# Designing a minibinder for a Granulicella aggregans peptidase M15C domain-containing protein

The target was a peptidase M15C domain-containing protein from Granulicella aggregans.

Target sequence: MDPRSETALSSVCPEFATKVRAASDALNADGTFILVVSGLRSADEQNALYAQGRTTTGKIVTNAKAGQSMHNYGLAADIVPYTTGNSGQVNWNASTPQFQHMVAAMKAQGLEWGGDWKGSLGDFDHFQLTELPASPSIAMRTDYGAGPADLSAIWDKATTGAYAV

Starting binder sequence: MTADDIFREFLLRIHGASTNAARYKILDEYEAQFRAVGDESFLAILSNAREIVKELDDDDAPLR

Modelled complex:
């Protein structure tokens, strides 16, 4: 797996990372390779993104504050396939057979794809653990608080169905 | 700038939209760009996104 992808997966929920790696292994067997574009996003990183186009320069790129994105919890990742081989350009086009092949492999590991959500706009690269809401619930945001230094208690709840909808 | 680069920019912009008026403006902007480069595949994706916006209330889209 790309070193950038291994770095991103090193900071997310271990059960989630295990499922993404299993999907990657299955895909590599037929010559499809993935890039994990982003994984864990800290509270400070999320608030900096939220400030863009509001109190700092740039275009608005998120409506989520810290704790309002599943990425803040290490329970989601943005993932795309390489166009060819295992380096260079990536394919963002979810209508292509290659992209859908990646989506099927992720689903076979029990991951949920943001492209299946009703009302979803542009969540085609988003994957997360199943039995979670599309956006963090009140219970999840309460447990997150101001952004805990250690997400292990939240991961235990996520992987045992405590946040299931 | 490739069609994929244009589409990644569209994804960033659309996630930042909080009103349907903003969503339609972004859709119009990026549809024009994809027509200019002749990309039918991303145009189909944007056409589907436009249908989804018709059913959204402002601030109903999942947060990222």
């Amino acid at each position: 797996m790309d070193p950038r992808s291994e770095t991103a997966l090193s900071s997310v929920c271990p059960e989630f990372a295990t499922k993404v790696r299993a999907a990657s292994d299955a895909l590599n067997a037929d010559g499809t390779f993935i890039l994990v574009v982003s994984g864990l996003r800290s509270a400070d990183e999320q608030n900096a993104l939220y400030a863009q186009g509001r109190t700092t320069t740039g275009k608005i790129v998120t409506n989520a504050k810290a704790g309002q994105s599943m990425h803040n919890y290490g329970l989601a990742a943005d993932i795309v396939p390489y166009t060819t081989g295992n380096s260079g350009q990536v394919n963002w086009n979810a209508s292509t057979p290659q992209f859908q092949h990646m989506v099927a492999a992720m689903k076979a590991q029990g991951l949920e794809w943001g492209g299946d959500w009703k009302g979803s706009l542009g969540d085609f690269d988003h994957f997360q653990l199943t039995e979670l809401p599309a956006s963090p619930s009140i219970a999840m945001r309460t447990d997150y608080g101001a952004g805990p230094a250690d997400l292990s208690a939240i991961w235990d709840k996520a992987t045992t169905g405590a946040y299931a909808v | 700038m490739t069609a994929d680069d244009i589409f990644r920019e569209f994804l960033l912009r659309i996630h930042g939209a909080s009103t349907n008026a903003a969503r339609y403006k972004i859709l119009d902007e990026y549809e024009a760009q994809f027509r200019a480069v002749g990309d039918e595949s991303f145009l189909a994706i944007l056409s589907n996104a436009r249908e989804i916006v018709k059913e959204l209330d402002d601030d109903d889209a999942p947060l990222r």

All structures and binding effects described here came from computation, not measurement.

1. The change I14E, in the binder's first helix, was predicted to make it bind more weakly. Ile14 had rested against Leu121 in a target loop, and with glutamate the design had no reliable pose. A charged group is probably a poor neighbor for leucine, which cannot replace the water it gives up. The starting design remained the current lead.

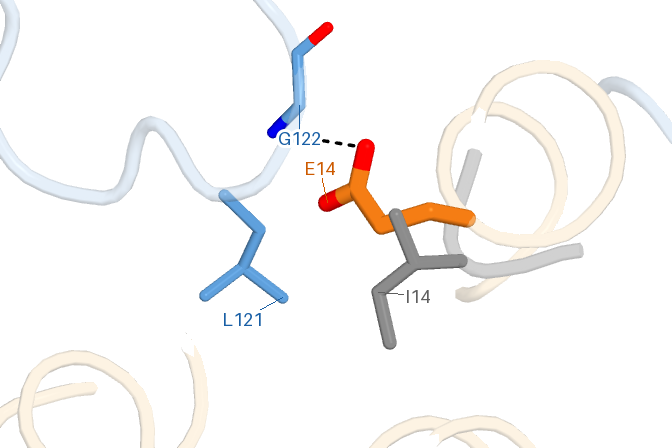
The I14E change near target Leu121 and Gly122, with the old side chain in gray, the new one in orange and target residues in blue. Dashes in these pictures mark polar contacts in a single prediction; the description keeps to bonds found in a majority of the models.

2. With I45Q and P62Y together, the binder was predicted to bind more weakly, and both changes were dropped. Ile45, in the third helix, had packed against the target's Ser95 and Phe124, while Pro62, in the binder's tail, lay against target Trp117 and Ala134. The new complex was too uncertain to interpret. Either the polar glutamine or the bulky tyrosine could have been responsible.

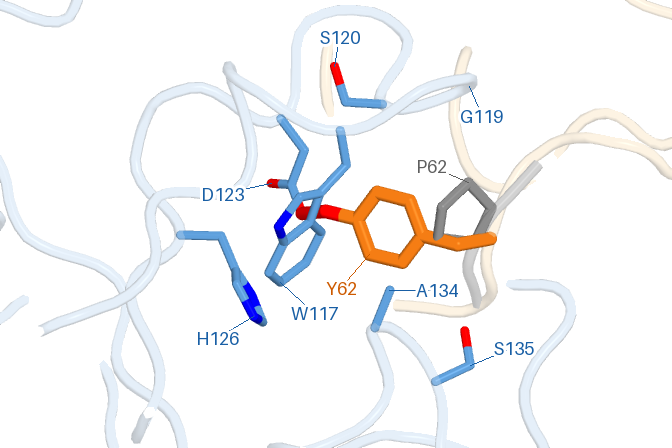
The P62Y change, with target residues including Trp117, Asp123 and Ala134.

3. The design carrying T2W was predicted to bind more weakly than the current lead and was set aside. Thr2, just before the first helix, had only grazed the target's Gln89. Tryptophan offered much more surface, but no dependable pose emerged.

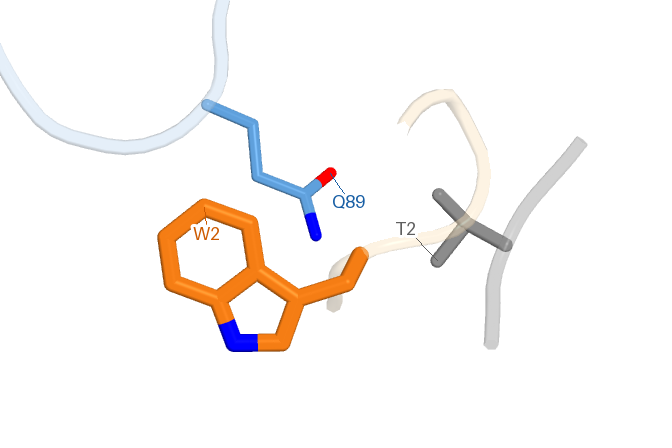
The T2W variant laid onto the earlier design's pose, beside target Gln89.

4. T2V, at the same position, was also predicted to bind more weakly and left the pose uncertain. Valine is about the size of threonine, so bulk could not explain both results. Both replacements removed a hydroxyl, which in this location might cap the start of the binder's helix. Thr2 stayed.

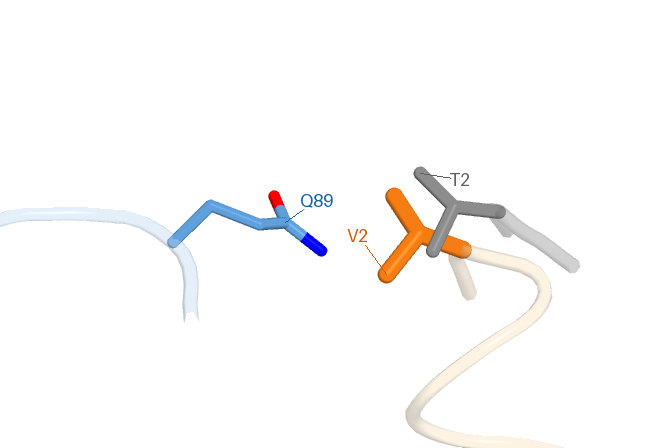
The T2V change beside target Gln89.

5. P62R gave a design predicted to bind more tightly, and it became the current lead. Arg62 kept proline's contacts with target Trp117 and Ala134, and added a salt bridge to Asp123 and a hydrogen bond to the Ala134 backbone. Arginine plausibly suited the site because its long stem can pack while its charged tip reaches an acid. Other contacts shifted too: the binder's Ile45 gained contact with target Trp92, for instance, while its Ala17 and Ser41 lost hydrogen bonds to Asn63 and Asn93, respectively.

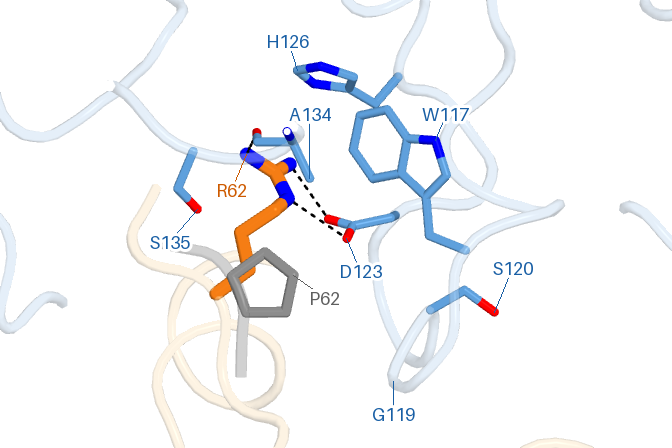
The P62R change, with target residues including Trp117, Asp123 and Ala134.

6. The pair I14F and H15F was predicted to bind much more weakly, and neither was kept. In the current lead, Ile14 touched target Leu121 and His15 hydrogen-bonded to target Asp123. The variant could not be placed with confidence. Phenylalanine cannot make that hydrogen bond, and two large adjacent rings may have crowded the target loop, but their effects could not be separated.

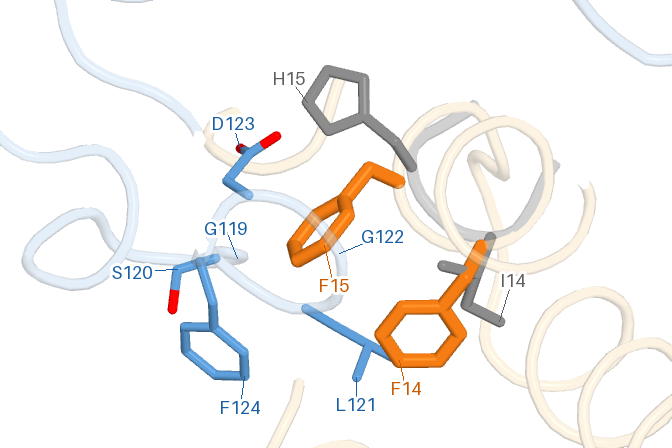
The I14F and H15F variant laid onto the earlier design's pose, near target Leu121, Gly122 and Asp123.

7. Changing the first helix with L12Y gave a binder predicted to bind more weakly. Leu12 had nestled against Val61 and Thr62 in a target loop. With tyrosine there was no trustworthy pose, perhaps because the long, rigid ring fitted that surface less well. The current lead stood.

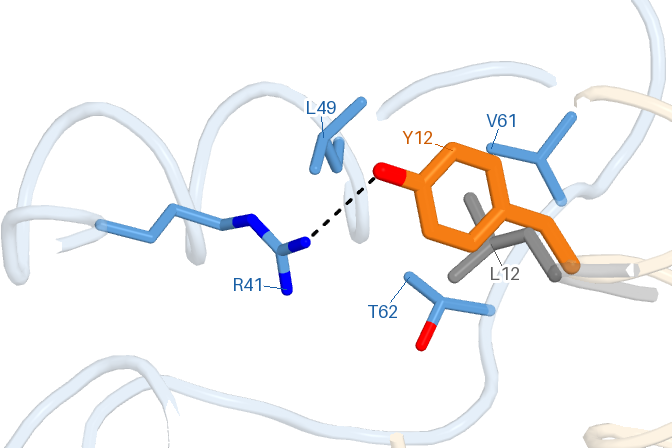
The L12Y change near target Arg41, Leu49, Val61 and Thr62.

8. The L12I design was predicted to bind much more weakly and was discarded. Its pose was also unresolved. Isoleucine matches leucine in size and oiliness, but branches closer to the backbone and is less comfortable in a helix. Together with the tyrosine result, this suggested that the spot against target Val61 and Thr62 favored leucine's particular shape.

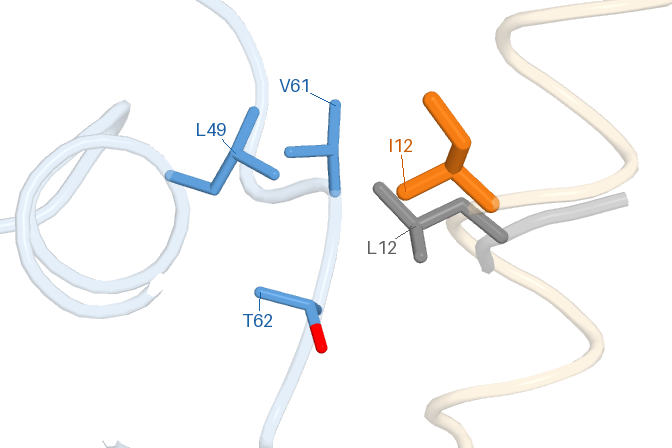
The L12I change near target Leu49, Val61 and Thr62.

9. After R8E, the binder was predicted to bind far more weakly, so Arg8 was retained. From the first helix, it had packed against the target's Val37 and Trp92. No clear binding arrangement was found for the glutamate version. A shorter, negative side chain probably made a poorer partner for tryptophan, whose ring interacts well with arginine's stem and positive charge.

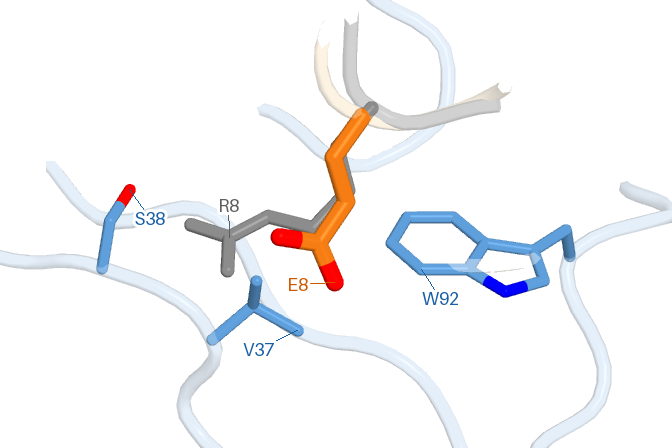
The R8E change near target Val37, Ser38 and Trp92.

10. Combining D4Q and H15R, both in the first helix, produced a design predicted to bind much more tightly. It took over as the current lead, with Arg62 still in place. Asp4 had hydrogen-bonded to target Trp92; Gln4 bonded to that residue's backbone and also packed against Gln89 and Asn91. His15 had bonded to target Asp123, whereas Arg15 formed a salt bridge with Asp125 and both touched Gly122 and bonded to its backbone. Nearby, the backbones of binder Gly16 and Ala17 gained hydrogen bonds to target Asn63, although binder Glu9 lost a salt bridge to Lys59. A neutral amide beside other amides and a positive charge beside an acid both made chemical sense, but this design alone could not divide the credit.

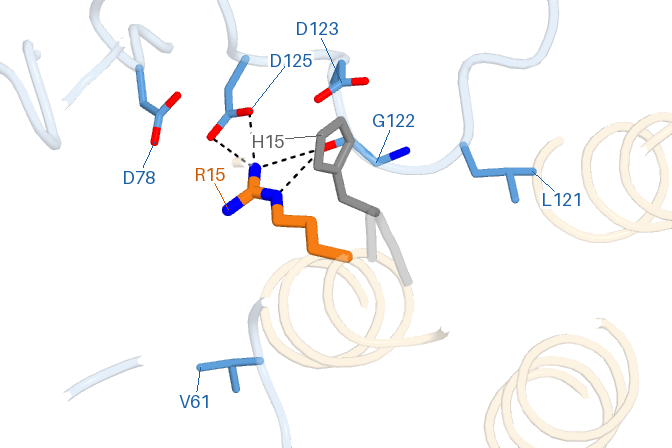
The H15R change, with target residues including Gly122, Asp123 and Asp125.

11. A49N, in the third helix, was predicted to make the design bind far more weakly and was not carried forward. Ala49 had only brushed target Leu121, and Asn49 packed against it. The binder also gained a salt bridge from Arg15 to target Asp78, while its Ile45 lost contact with Ser95. These contacts did not readily explain so large a drop. Placing a polar amide against leucine may have been costly, and asparagine also supports a helix less well than alanine.

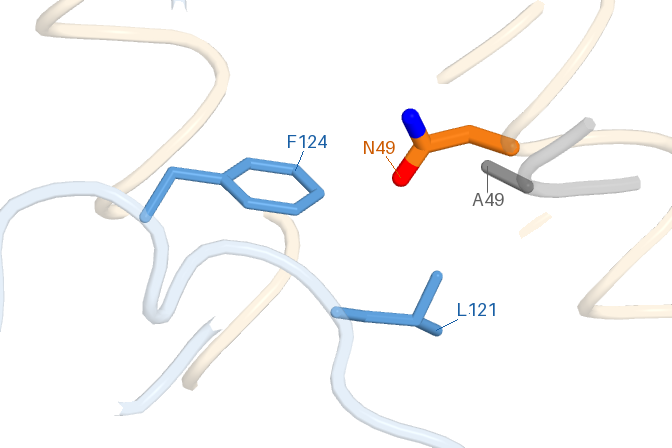
The A49N change near target Leu121 and Phe124.

12. With F10H, the design was predicted to bind much more weakly, leaving the current lead unchanged. Phe10, in the first helix, had made only glancing contact with target Leu121, yet the histidine variant lacked a convincing pose. So faint a contact explained little. The phenylalanine may instead have helped hold the binder's helices together.

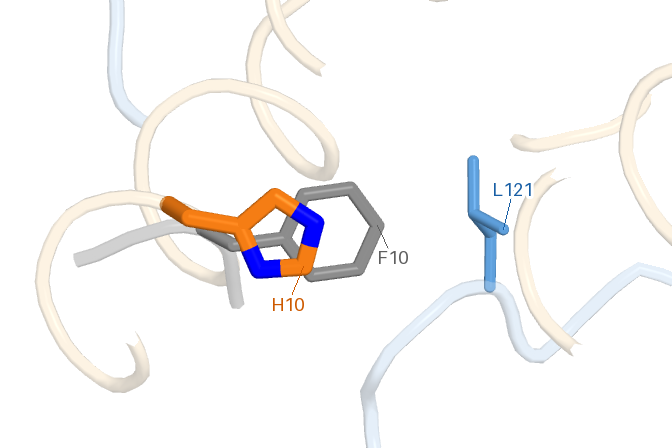
The F10H change beside target Leu121.

13. A design with F10L and R13V was predicted to bind far more weakly and was dropped. Phe10 had skimmed target Leu121, and Arg13 had lain against target Lys59 despite their like charges. Valine removed that potential repulsion, but the resulting pose was unreliable. A smaller residue at position 10, a shorter and less helix-friendly one at 13, or both could have been to blame.

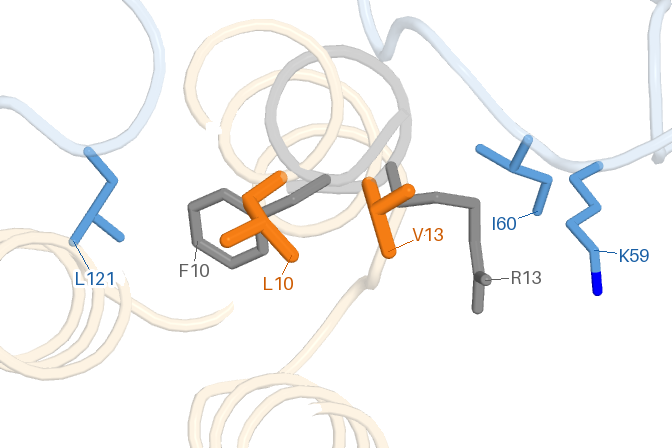
The F10L and R13V variant laid onto the earlier design's pose, near target Lys59, Ile60 and Leu121.

14. Q4D restored the original residue at position 4, and the design was predicted to bind much more weakly. Gln4 had reached target Gln89, Asn91 and the Trp92 backbone, whereas with aspartate the complex was poorly defined. Because Arg15 was still present, this showed that Gln4 mattered to the prediction in its own right, probably through its longer reach and neutral amide. Glutamine stayed.

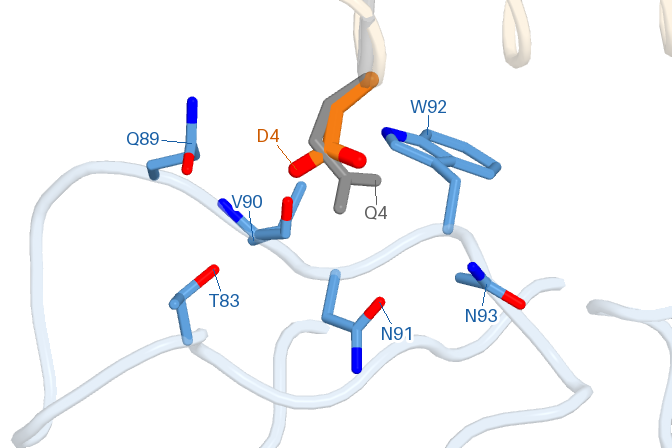
The Q4D variant laid onto the earlier design's pose, with target residues including Gln89, Asn91 and Trp92.

15. The second-helix change R23Q yielded a binder predicted to bind far more weakly, and it was not kept. Arg23 had lain at the very edge of contact with target Leu121, and the glutamine variant had no well-supported pose. That marginal contact did not account for the result, though arginine's length or charge may have helped organize the binder.

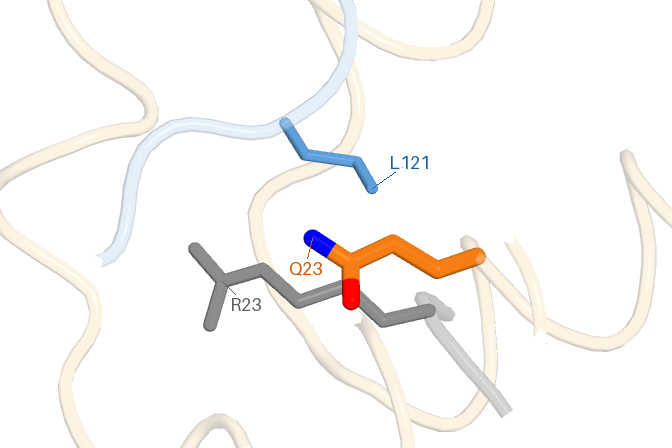
The R23Q change beside target Leu121.

16. With A61Y in its tail, the binder was predicted to bind more tightly, and this design became the current lead. Ala61 had made no consistent contact with the target, while Tyr61 packed against Asn63. The ring probably bridged a gap that alanine was too short to cross, offering a flat surface to the asparagine's amide.

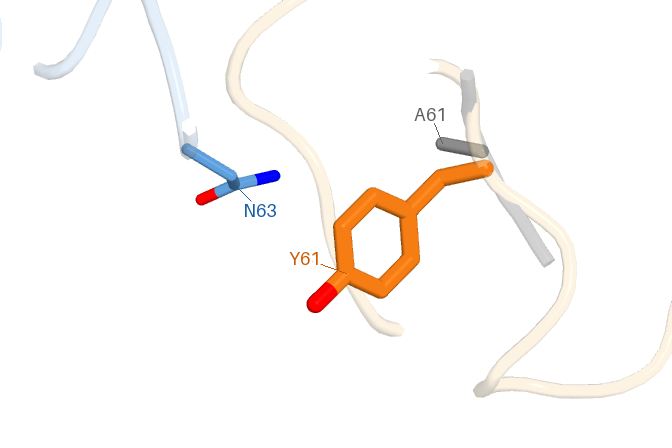
The A61Y change beside target Asn63.

The best design overall carried D4Q, H15R, A61Y and P62R. It was predicted to bind much more tightly than the starting design, and its interface was modelled with confidence.

Final binder sequence: MTAQDIFREFLLRIRGASTNAARYKILDEYEAQFRAVGDESFLAILSNAREIVKELDDDDYRLR

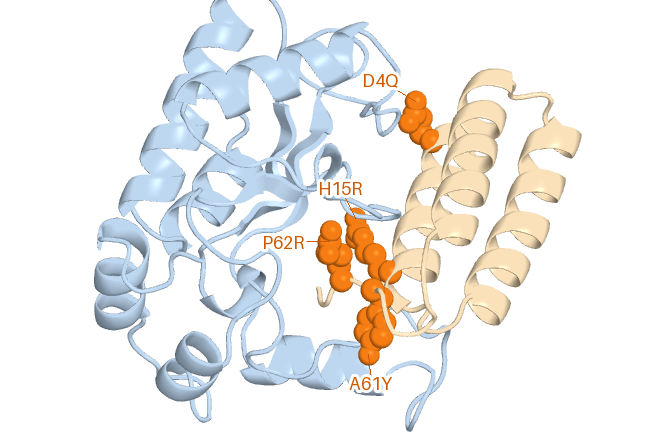
The whole final complex, with the target in pale blue, the binder in pale orange and side chains that differ from the start as orange spheres.

The predictions favored a binder that covered two nonpolar features of this target. Target Trp92 was met by binder Phe7, Arg8 and Leu11, with Gln4 bonding to its backbone. Target Leu121 was surrounded by Ile14, Ile52, Val53, Leu56 and Arg23. Elsewhere, binder Leu12 fitted against target Val61, and Ser41, Phe42 and Ile45 lay along target Asn93.

Near the target's acidic cluster, the predictions favored arginine. Binder Arg64, which was never varied, formed salt bridges with Asp78, Asp123 and Asp125, and Arg15 also paired with Asp125, although its contribution was never isolated. In the final model, binder Arg62 packed against target Trp117 and bonded to the Lys118 backbone, without its earlier salt bridge. Binder Tyr61 and Leu63 both covered target Asn63.

The predictions disfavored acidic residues at binder positions 4, 8 and 14, polar replacements beside target Leu121, and reshaping Leu12. They also favored leaving Thr2, Phe10 and Arg23 alone, since even these lightly contacting residues were predicted to be costly to replace.